The surface this nanobody covers on its target, a DNA alkylation repair protein from the Terrabacteria group, is built from several helices and nearby loops, with acidic and basic side chains interspersed among hydrophobic ones. All structures and outcomes described here are computed, and none is measured.

Target sequence: MPYIVGGYLFDKPRDVLYDLARSQNLWERRTAIVSTAYFIKQGDVADTFTIAEMLLNDDHDLIHKALGGWLREAGKKDQQELLRFLDLHAATMPRTALRYAIEHLDKAQRDHYRGMKQAM

Starting nanobody: EVQLVESGGGLVQPGGSLRLSCAASGSISDIISTAWYRQAPGKGRELVAGINFDGKLNYADSVKGRFTISRDNAKNTLYLQMNSLRPEDTAVYYCAFLLYIRSRSSVRRYWGQGTLVTVSS

This is the structural model for those sequences.
């Protein structure tokens, strides 16, 4: 599923992806973040971080898991972008999303971002 | 094209209050989110409070119950009411508007120049 939508959009304007991320429909919002998987495979992580930021305040656990999982995968391709995202958002983002997103960082980095909520 | 101007910072004693304002001008459409960030000396910039496109509010745990974010859509002005201020709130405060730019099929975050808040006895 994610590679079908992402593959279709790879060389086209991505307005529909951003429109999906604003949808009142849970499955359309989830499709927005999951569809960035194809772009990550091609080394393009920008849409993942943008869509993730749009969805940070979503209440649904399915969004939190998808968010964290695809942030983690984008971070494998570009760790510096993941660290910049976490510097801005780790203290306030959903805990499940954070746990998934930092899974492959080293222990010192994981402890740092996990602890940012307490430091604030 | 989009310009953000913060105001309302200053020196205040612990327990005091300040109200920050951020006036946005230019082509303001397709707002994804608006937020206040802060950066204390020697630290990274961090989210304080935000308003998402669906109106949902988000606050850092350290400011919940003390800070209130609001927005006047008619004036494109974002506010942060800061009550019960503590020395730990000392930072440069930045407003940010995250916009979707349809002509470029991309998002852009615009930042203000920042307004300093110092909480000290």
């Amino acid at each position: 599923m994610p590679y079908i939508v992402g593959g279709y959009l790879f060389d086209k304007p991505r307005d529909v992806l951003y429109d999906l991320a604003r949808s009142q429909n849970l499955w359309e919002r989830r499709t927005a973040i999951v569809s960035t998987a194809y772009f990550i495979k091609q080394g393009d992580v920008a849409d993942t971080f943008t869509i993730a930021e749009m969805l940070l305040n979503d209440d649904h656990d399915l969004i939190h898991k998808a968010l964290g999982g695809w942030l983690r995968e984008a971070g494998k391709k570009d760790q510096q972008e993941l660290l910049r995202f976490l510097d801005l958002h780790a203290a306030t983002m959903p805990r499940t999303a954070l746990r998934y997103a930092i899974e492959h960082l080293d222990k010192a980095q994981r402890d740092h971002y996990r602890g940012m909520k307490q430091a604030m | 094209e989009v310009q953000l101007v913060e105001s309302g910072g200053g020196l205040v004693q612990p327990g005091g209050s300040l109200r920050l304002s951020c006036a946005a001008s230019g082509s303001i459409s397709d707002i994804i989110s608006t937020a206040w960030y802060r950066q204390a000396p020697g630290k990274g910039r961090e989210l304080v409070a935000g308003i998402n496109f669906d109106g949902k509010l988000n606050y850092a745990d350290s400011v919940k119950g003390r800070f209130t974010i609001s927005r006047d859509n008619a004036k494109n002005t974002l506010y942060l009411q800061m009550n019960s201020l503590r020395p730990e709130d000392t930072a440069v405060y930045y407003c940010a508007f995250l916009l979707y730019i349809r002509s470029r099929s991309s998002v852009r975050r615009y930042w203000g120049q920042g307004t300093l808040v110092t909480v000290s006895s």

Numbering runs sequentially along each chain, without an antibody scheme. Every change is made in the binder, and each round is built on and compared with the running best, initially the starting nanobody.

Round 1 changes asparagine 52 to tyrosine in CDR2, and predicted affinity is much lower. Asn52 hydrogen bonds to the backbone of target Met54, whereas the variant has no reliable placement on the target. A long aromatic side chain probably cannot fit where a short amide reaches the main chain.

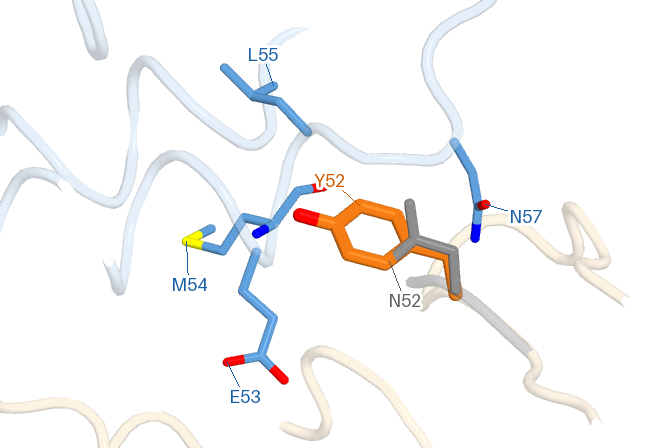
Asparagine 52 to tyrosine, overlaid on the earlier pose near target Met54 and Asn57, with the old side chain gray, the new one orange and target residues blue. Throughout, dashed lines are the polar contacts of just the one model drawn; the text counts only contacts that most of the models share.

Round 2 changes leucine 98 to tryptophan and tyrosine 100 to glutamate, both in CDR3, for a large predicted loss. Leu98 rests against target Glu53, while Tyr100 lies on target Tyr18 and hydrogen bonds to the side chain and backbone of Asp15. No dependable complex emerges. Crowding at 98 and repulsion between Glu100 and Asp15 are both plausible causes.

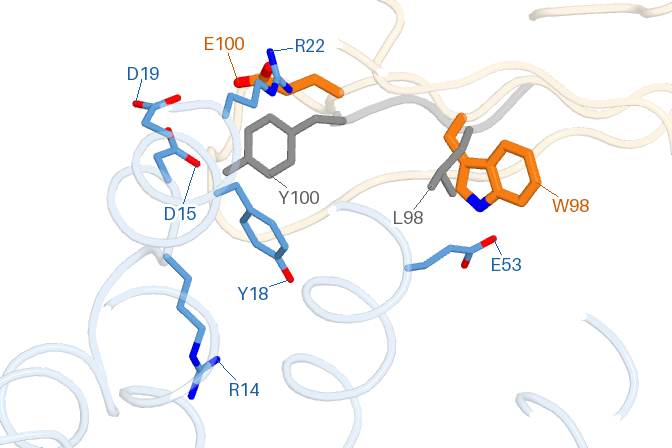
Leucine 98 to tryptophan and tyrosine 100 to glutamate, overlaid on the earlier pose near target Asp15, Tyr18 and Glu53.

In round 3, changing phenylalanine 53 to alanine in CDR2 is predicted to be strongly deleterious. The ring lies against target Arg22, and without it the binding orientation is uncertain. A methyl group presumably cannot replace the broad face that a ring offers an arginine.

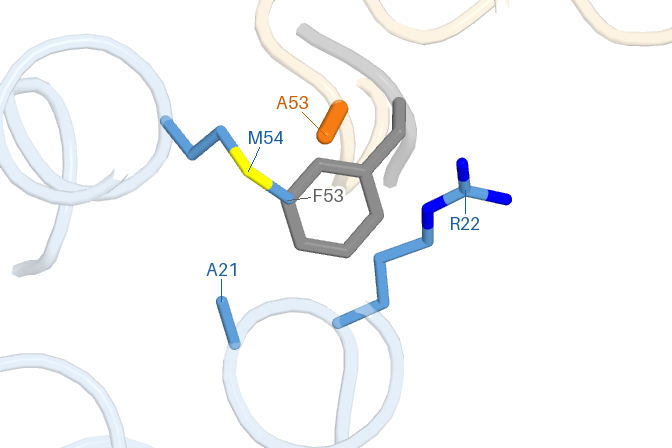
Phenylalanine 53 to alanine, overlaid on the earlier pose near target Arg22 and Met54.

Round 4 changes aspartate 30 to tyrosine in CDR1, and predicted affinity falls sharply. Asp30 forms a salt bridge with target Arg22, which tyrosine cannot do, and the variant cannot be placed with confidence. Added bulk may matter as much as lost charge.

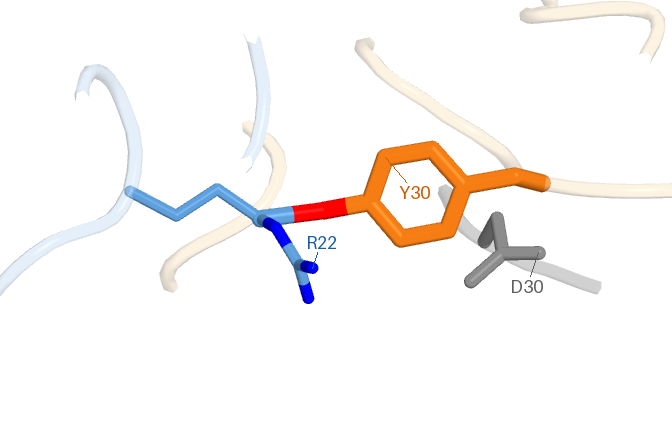
Aspartate 30 to tyrosine, beside target Arg22.

Round 5 changes arginine 102 to histidine and serine 105 to methionine in CDR3, giving a large predicted loss. Arg102 forms salt bridges with target Asp15 and Asp19, despite the like charge of Arg22 nearby. Ser105 touches target Pro13 and hydrogen bonds to Asp15. The variant's position is unresolved, perhaps because neither mostly neutral histidine nor nonpolar methionine suits this acidic patch.

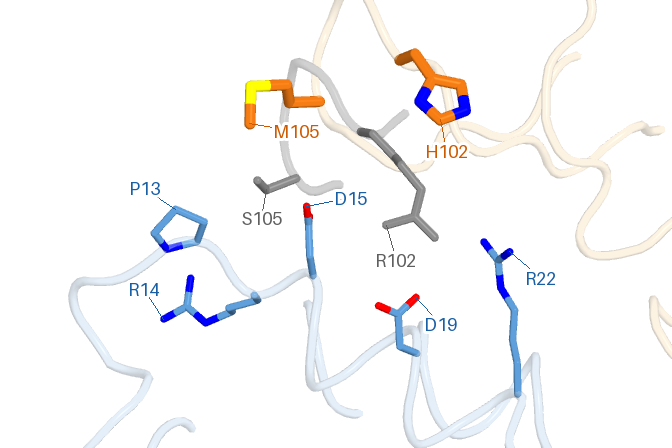
Arginine 102 to histidine and serine 105 to methionine, overlaid on the earlier pose near target Asp15 and Asp19.

Round 6 changes serine 105 to tyrosine, and predicted affinity is lower. Again no reliable complex is found. Tyrosine keeps a hydroxyl, but probably holds it too far out to reproduce serine's bond to target Asp15.

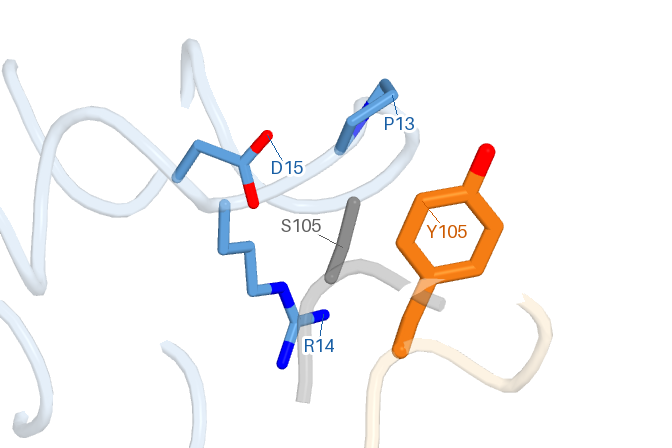
Serine 105 to tyrosine, near target Pro13, Arg14 and Asp15.

In round 7, changing isoleucine 32 to valine in CDR1 is predicted to be neutral. Valine keeps isoleucine's contact with target Met54 and adds Tyr18, while binder Tyr37 and Ser105 lose touch with target Leu88 and Pro13, respectively. The smaller branched side chain seems adequate, but the starting nanobody remains the running best.

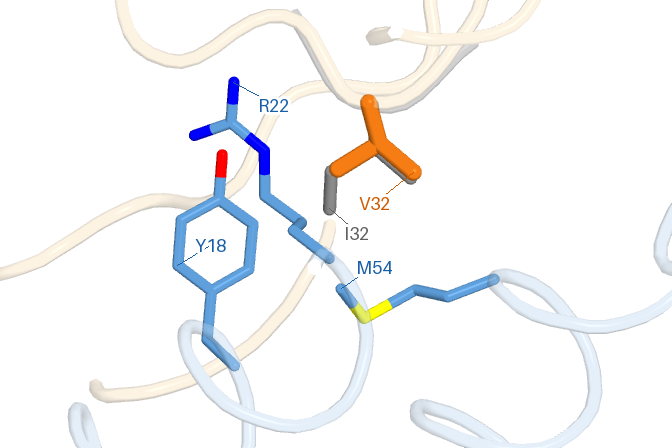
Isoleucine 32 to valine, near target Tyr18 and Met54.

Round 8 changes serine 33 to asparagine in CDR1, for a large predicted gain. Serine has no persistent target contact, whereas the longer amide hydrogen bonds to target Glu53. The backbone of binder Ile31 also bonds to target Arg22, binder Phe53 reaches target Met54, and binder Arg102 is no longer close to Arg22. The benefit may come from this wider settling as well as the new bond. Asn33 is carried forward.

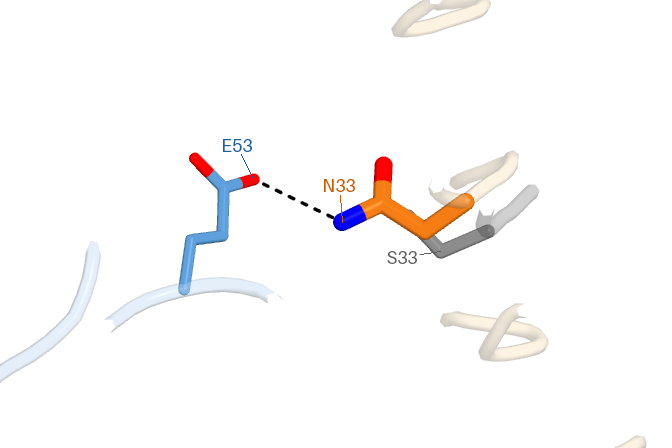
Serine 33 to asparagine, beside target Glu53.

Round 9 changes isoleucine 32 to leucine, and predicted affinity is higher. Ile32 now touches target Tyr18 and Met54, and leucine extends this to Arg22. Binder Asp30 regains its salt bridge with Arg22, although Ile31 loses its backbone bond there. Branching farther from the backbone may fit this largely hydrophobic patch better. Leu32 joins the running best.

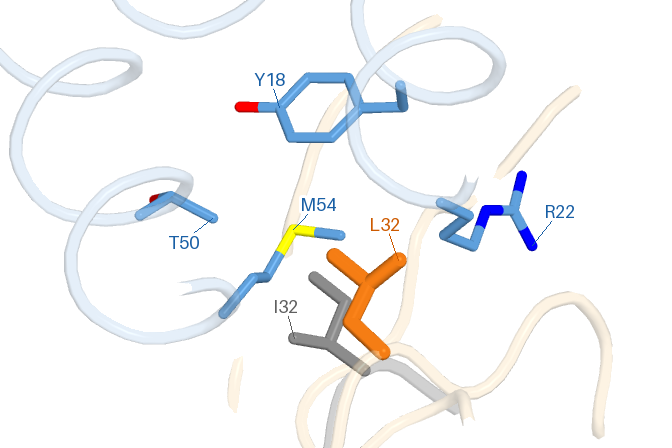
Isoleucine 32 to leucine, among target Tyr18, Arg22 and Met54.

Round 10 changes leucine 32 to arginine and phenylalanine 53 to histidine, a pair predicted to be strongly deleterious. Both original residues contact target Arg22 and Met54, with Phe53 also reaching Leu55. The variant has no trustworthy orientation. A positive charge beside Arg22 and a smaller, more polar ring could each be responsible.

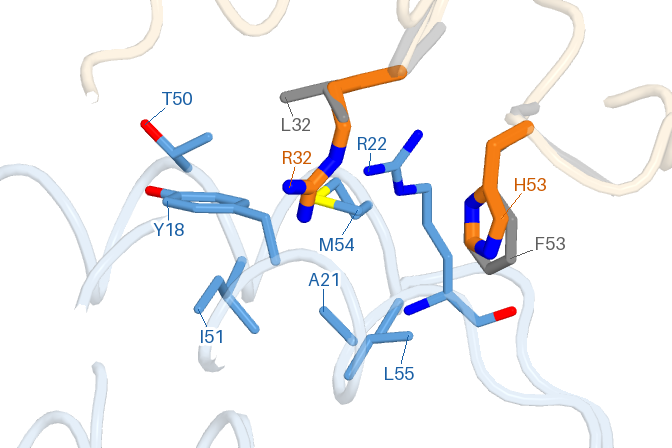
Leucine 32 to arginine and phenylalanine 53 to histidine, overlaid on the earlier pose near target Tyr18, Arg22 and Met54.

In round 11, arginine 108 to valine in CDR3 brings a large predicted loss. Neither side chain holds a lasting target contact. Elsewhere, binder Asn33 loses its bond to target Glu53 and Tyr100 leaves target Arg14, while the framework gains contacts. An effect on loop shape is possible, but the contacts do not settle the cause.

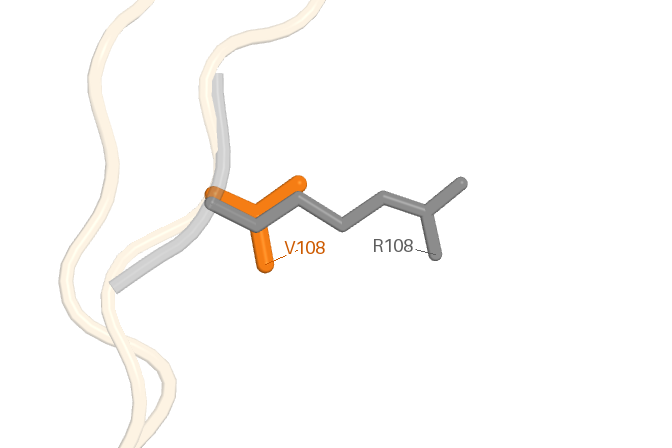
Arginine 108 to valine, with no target residue close enough to draw.

Round 12 changes aspartate 54 to asparagine in CDR2, and predicted affinity is lower. This position makes no consistent target contact with or without its charge. Binder Tyr100 leaves target Arg14 and other packing appears, which does not readily explain the result.

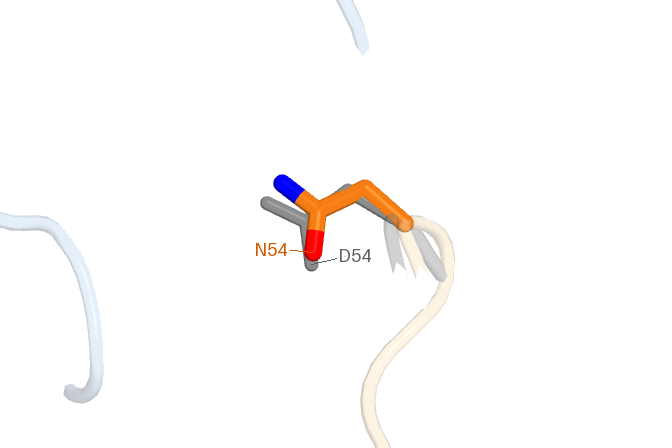
Aspartate 54 to asparagine, with no target residue close enough to draw.

Round 13 changes isoleucine 101 to tyrosine and valine 107 to glycine in CDR3, and the pair is predicted to be beneficial. Position 101 stays clear of the target, and glycine gives up valine's packing on target Tyr18 and Thr50. In the framework, however, Tyr37 gains a hydrogen bond to target Glu53 and contact with His89, and Leu47 bonds backbone to backbone with target Leu88. Binder Asp30 and Leu32 draw away from Arg22. An altered loop may let the framework sit better, though neither change can be credited alone. Both are carried forward.

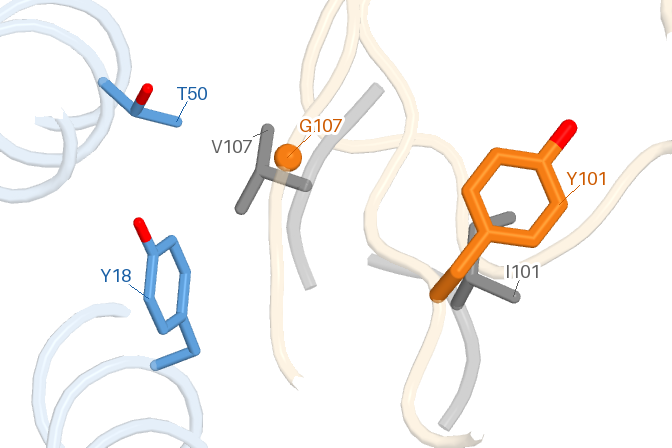
Isoleucine 101 to tyrosine and valine 107 to glycine, with target Tyr18 and Thr50.

Round 14 changes serine 105 to tyrosine and arginine 109 to tryptophan in CDR3, and predicted affinity is much lower. Tyr105 lies against target Lys12 and Pro13, abandoning serine's contact with Arg14 and bond to Asp15. Trp109 touches and hydrogen bonds to target Glu53, but cannot replace arginine's salt bridge there. The framework contacts gained in round 13 also disappear. Tyr105 is already unfavorable alone in round 6, so tryptophan's share is unclear.

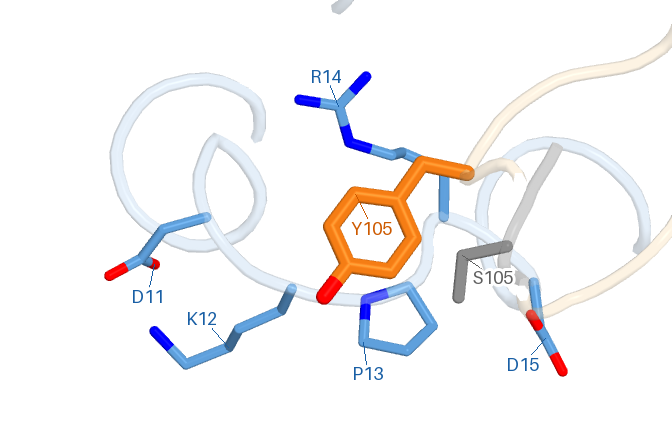
Serine 105 to tyrosine, near target Lys12, Pro13, Arg14 and Asp15.

Round 15 changes aspartate 30 to asparagine and phenylalanine 53 to leucine, with a large predicted loss. Asp30 by now only grazes target Arg22, and asparagine makes no stable contact. Leu53 keeps target Met54 but loses Arg22. The binder shifts, breaking the bonds from Leu47 and Asn52 to the target backbone and the salt bridge from Asp61 to target Lys117. Round 3 makes the missing ring a likely contributor, though it is not isolated here.

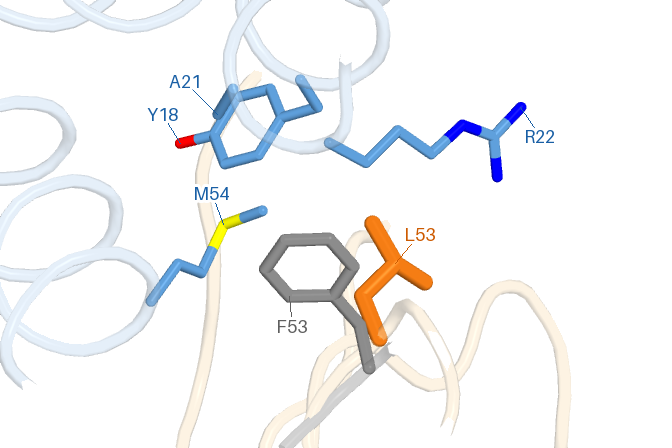
Phenylalanine 53 to leucine, near target Arg22 and Met54.

In round 16, leucine 32 to methionine is predicted to be strongly deleterious. Methionine retains target Met54 but trades Tyr18 for Arg22. Binder Asp30 recovers its salt bridge, yet Arg102 again nears the like charge of target Arg22, and binder Tyr37 and Lys56 lose hydrogen bonds. Since valine, isoleucine and leucine all serve here, a compact branched shape seems to matter beyond hydrophobicity.

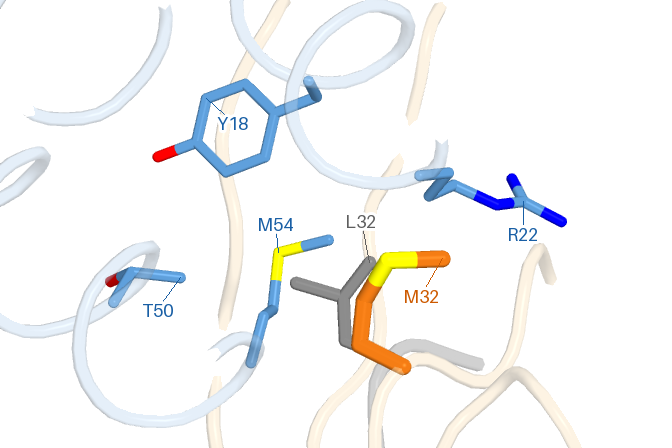
Leucine 32 to methionine, among target Tyr18, Arg22 and Met54.

Round 17 changes leucine 98 to tryptophan and tyrosine 100 to arginine, and predicted affinity drops steeply. Leu98 sits against target Thr50 and Glu53, and Tyr100 engages Asp15 and Tyr18, but the variant finds no convincing placement. Neither charge at 100 succeeds, although rounds 2 and 17 share Trp98, which could account for both losses.

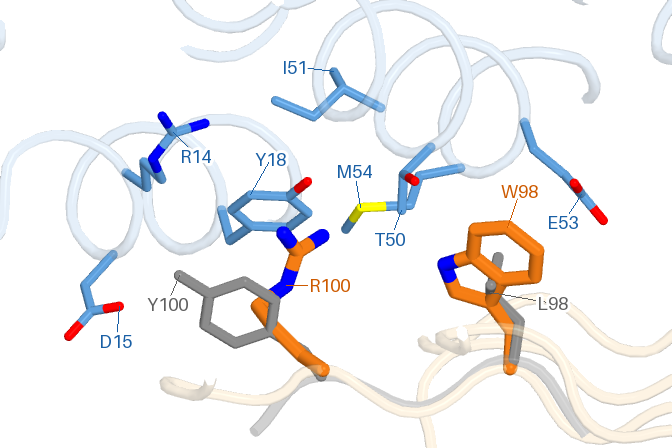
Leucine 98 to tryptophan and tyrosine 100 to arginine, overlaid on the earlier pose near target Asp15, Tyr18, Thr50 and Glu53.

The best design overall comes from round 13 and carries Leu32, Asn33, Tyr101 and Gly107. Its modelled interface is confident, and its predicted affinity is much higher than at the start.

Final nanobody: EVQLVESGGGLVQPGGSLRLSCAASGSISDILNTAWYRQAPGKGRELVAGINFDGKLNYADSVKGRFTISRDNAKNTLYLQMNSLRPEDTAVYYCAFLLYYRSRSSGRRYWGQGTLVTVSS

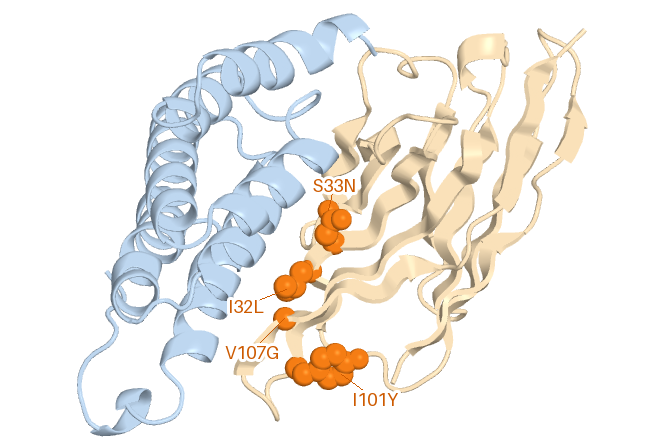
The final complex, with the target pale blue, the binder pale orange and side chains that differ from the start as orange spheres.

Against this target, the predictions favor a binder that meets the acidic residues with hydrogen bond donors and positive charge: Tyr100, Arg102 and Ser105 at target Asp15, Arg102 also at Asp19, and Tyr37 and Arg109 at Glu53. Around target Tyr18, Arg22 and Met54, they favor a branched hydrophobic residue at 32, preferably leucine, phenylalanine at 53 and a short amide at 52. Asn33 is favored too, although its bond to Glu53 does not persist in the final model, as is Tyr101 together with Gly107. The framework completes the interface at target Leu88, Lys117 and Met120.

The predictions argue against tyrosine at binder positions 30, 52 and 105, methionine at 32, removal of the ring at 53, and Trp98 combined with a charge at 100. They also favor keeping binder Asp54 and Arg108, even though neither holds a lasting contact with the target.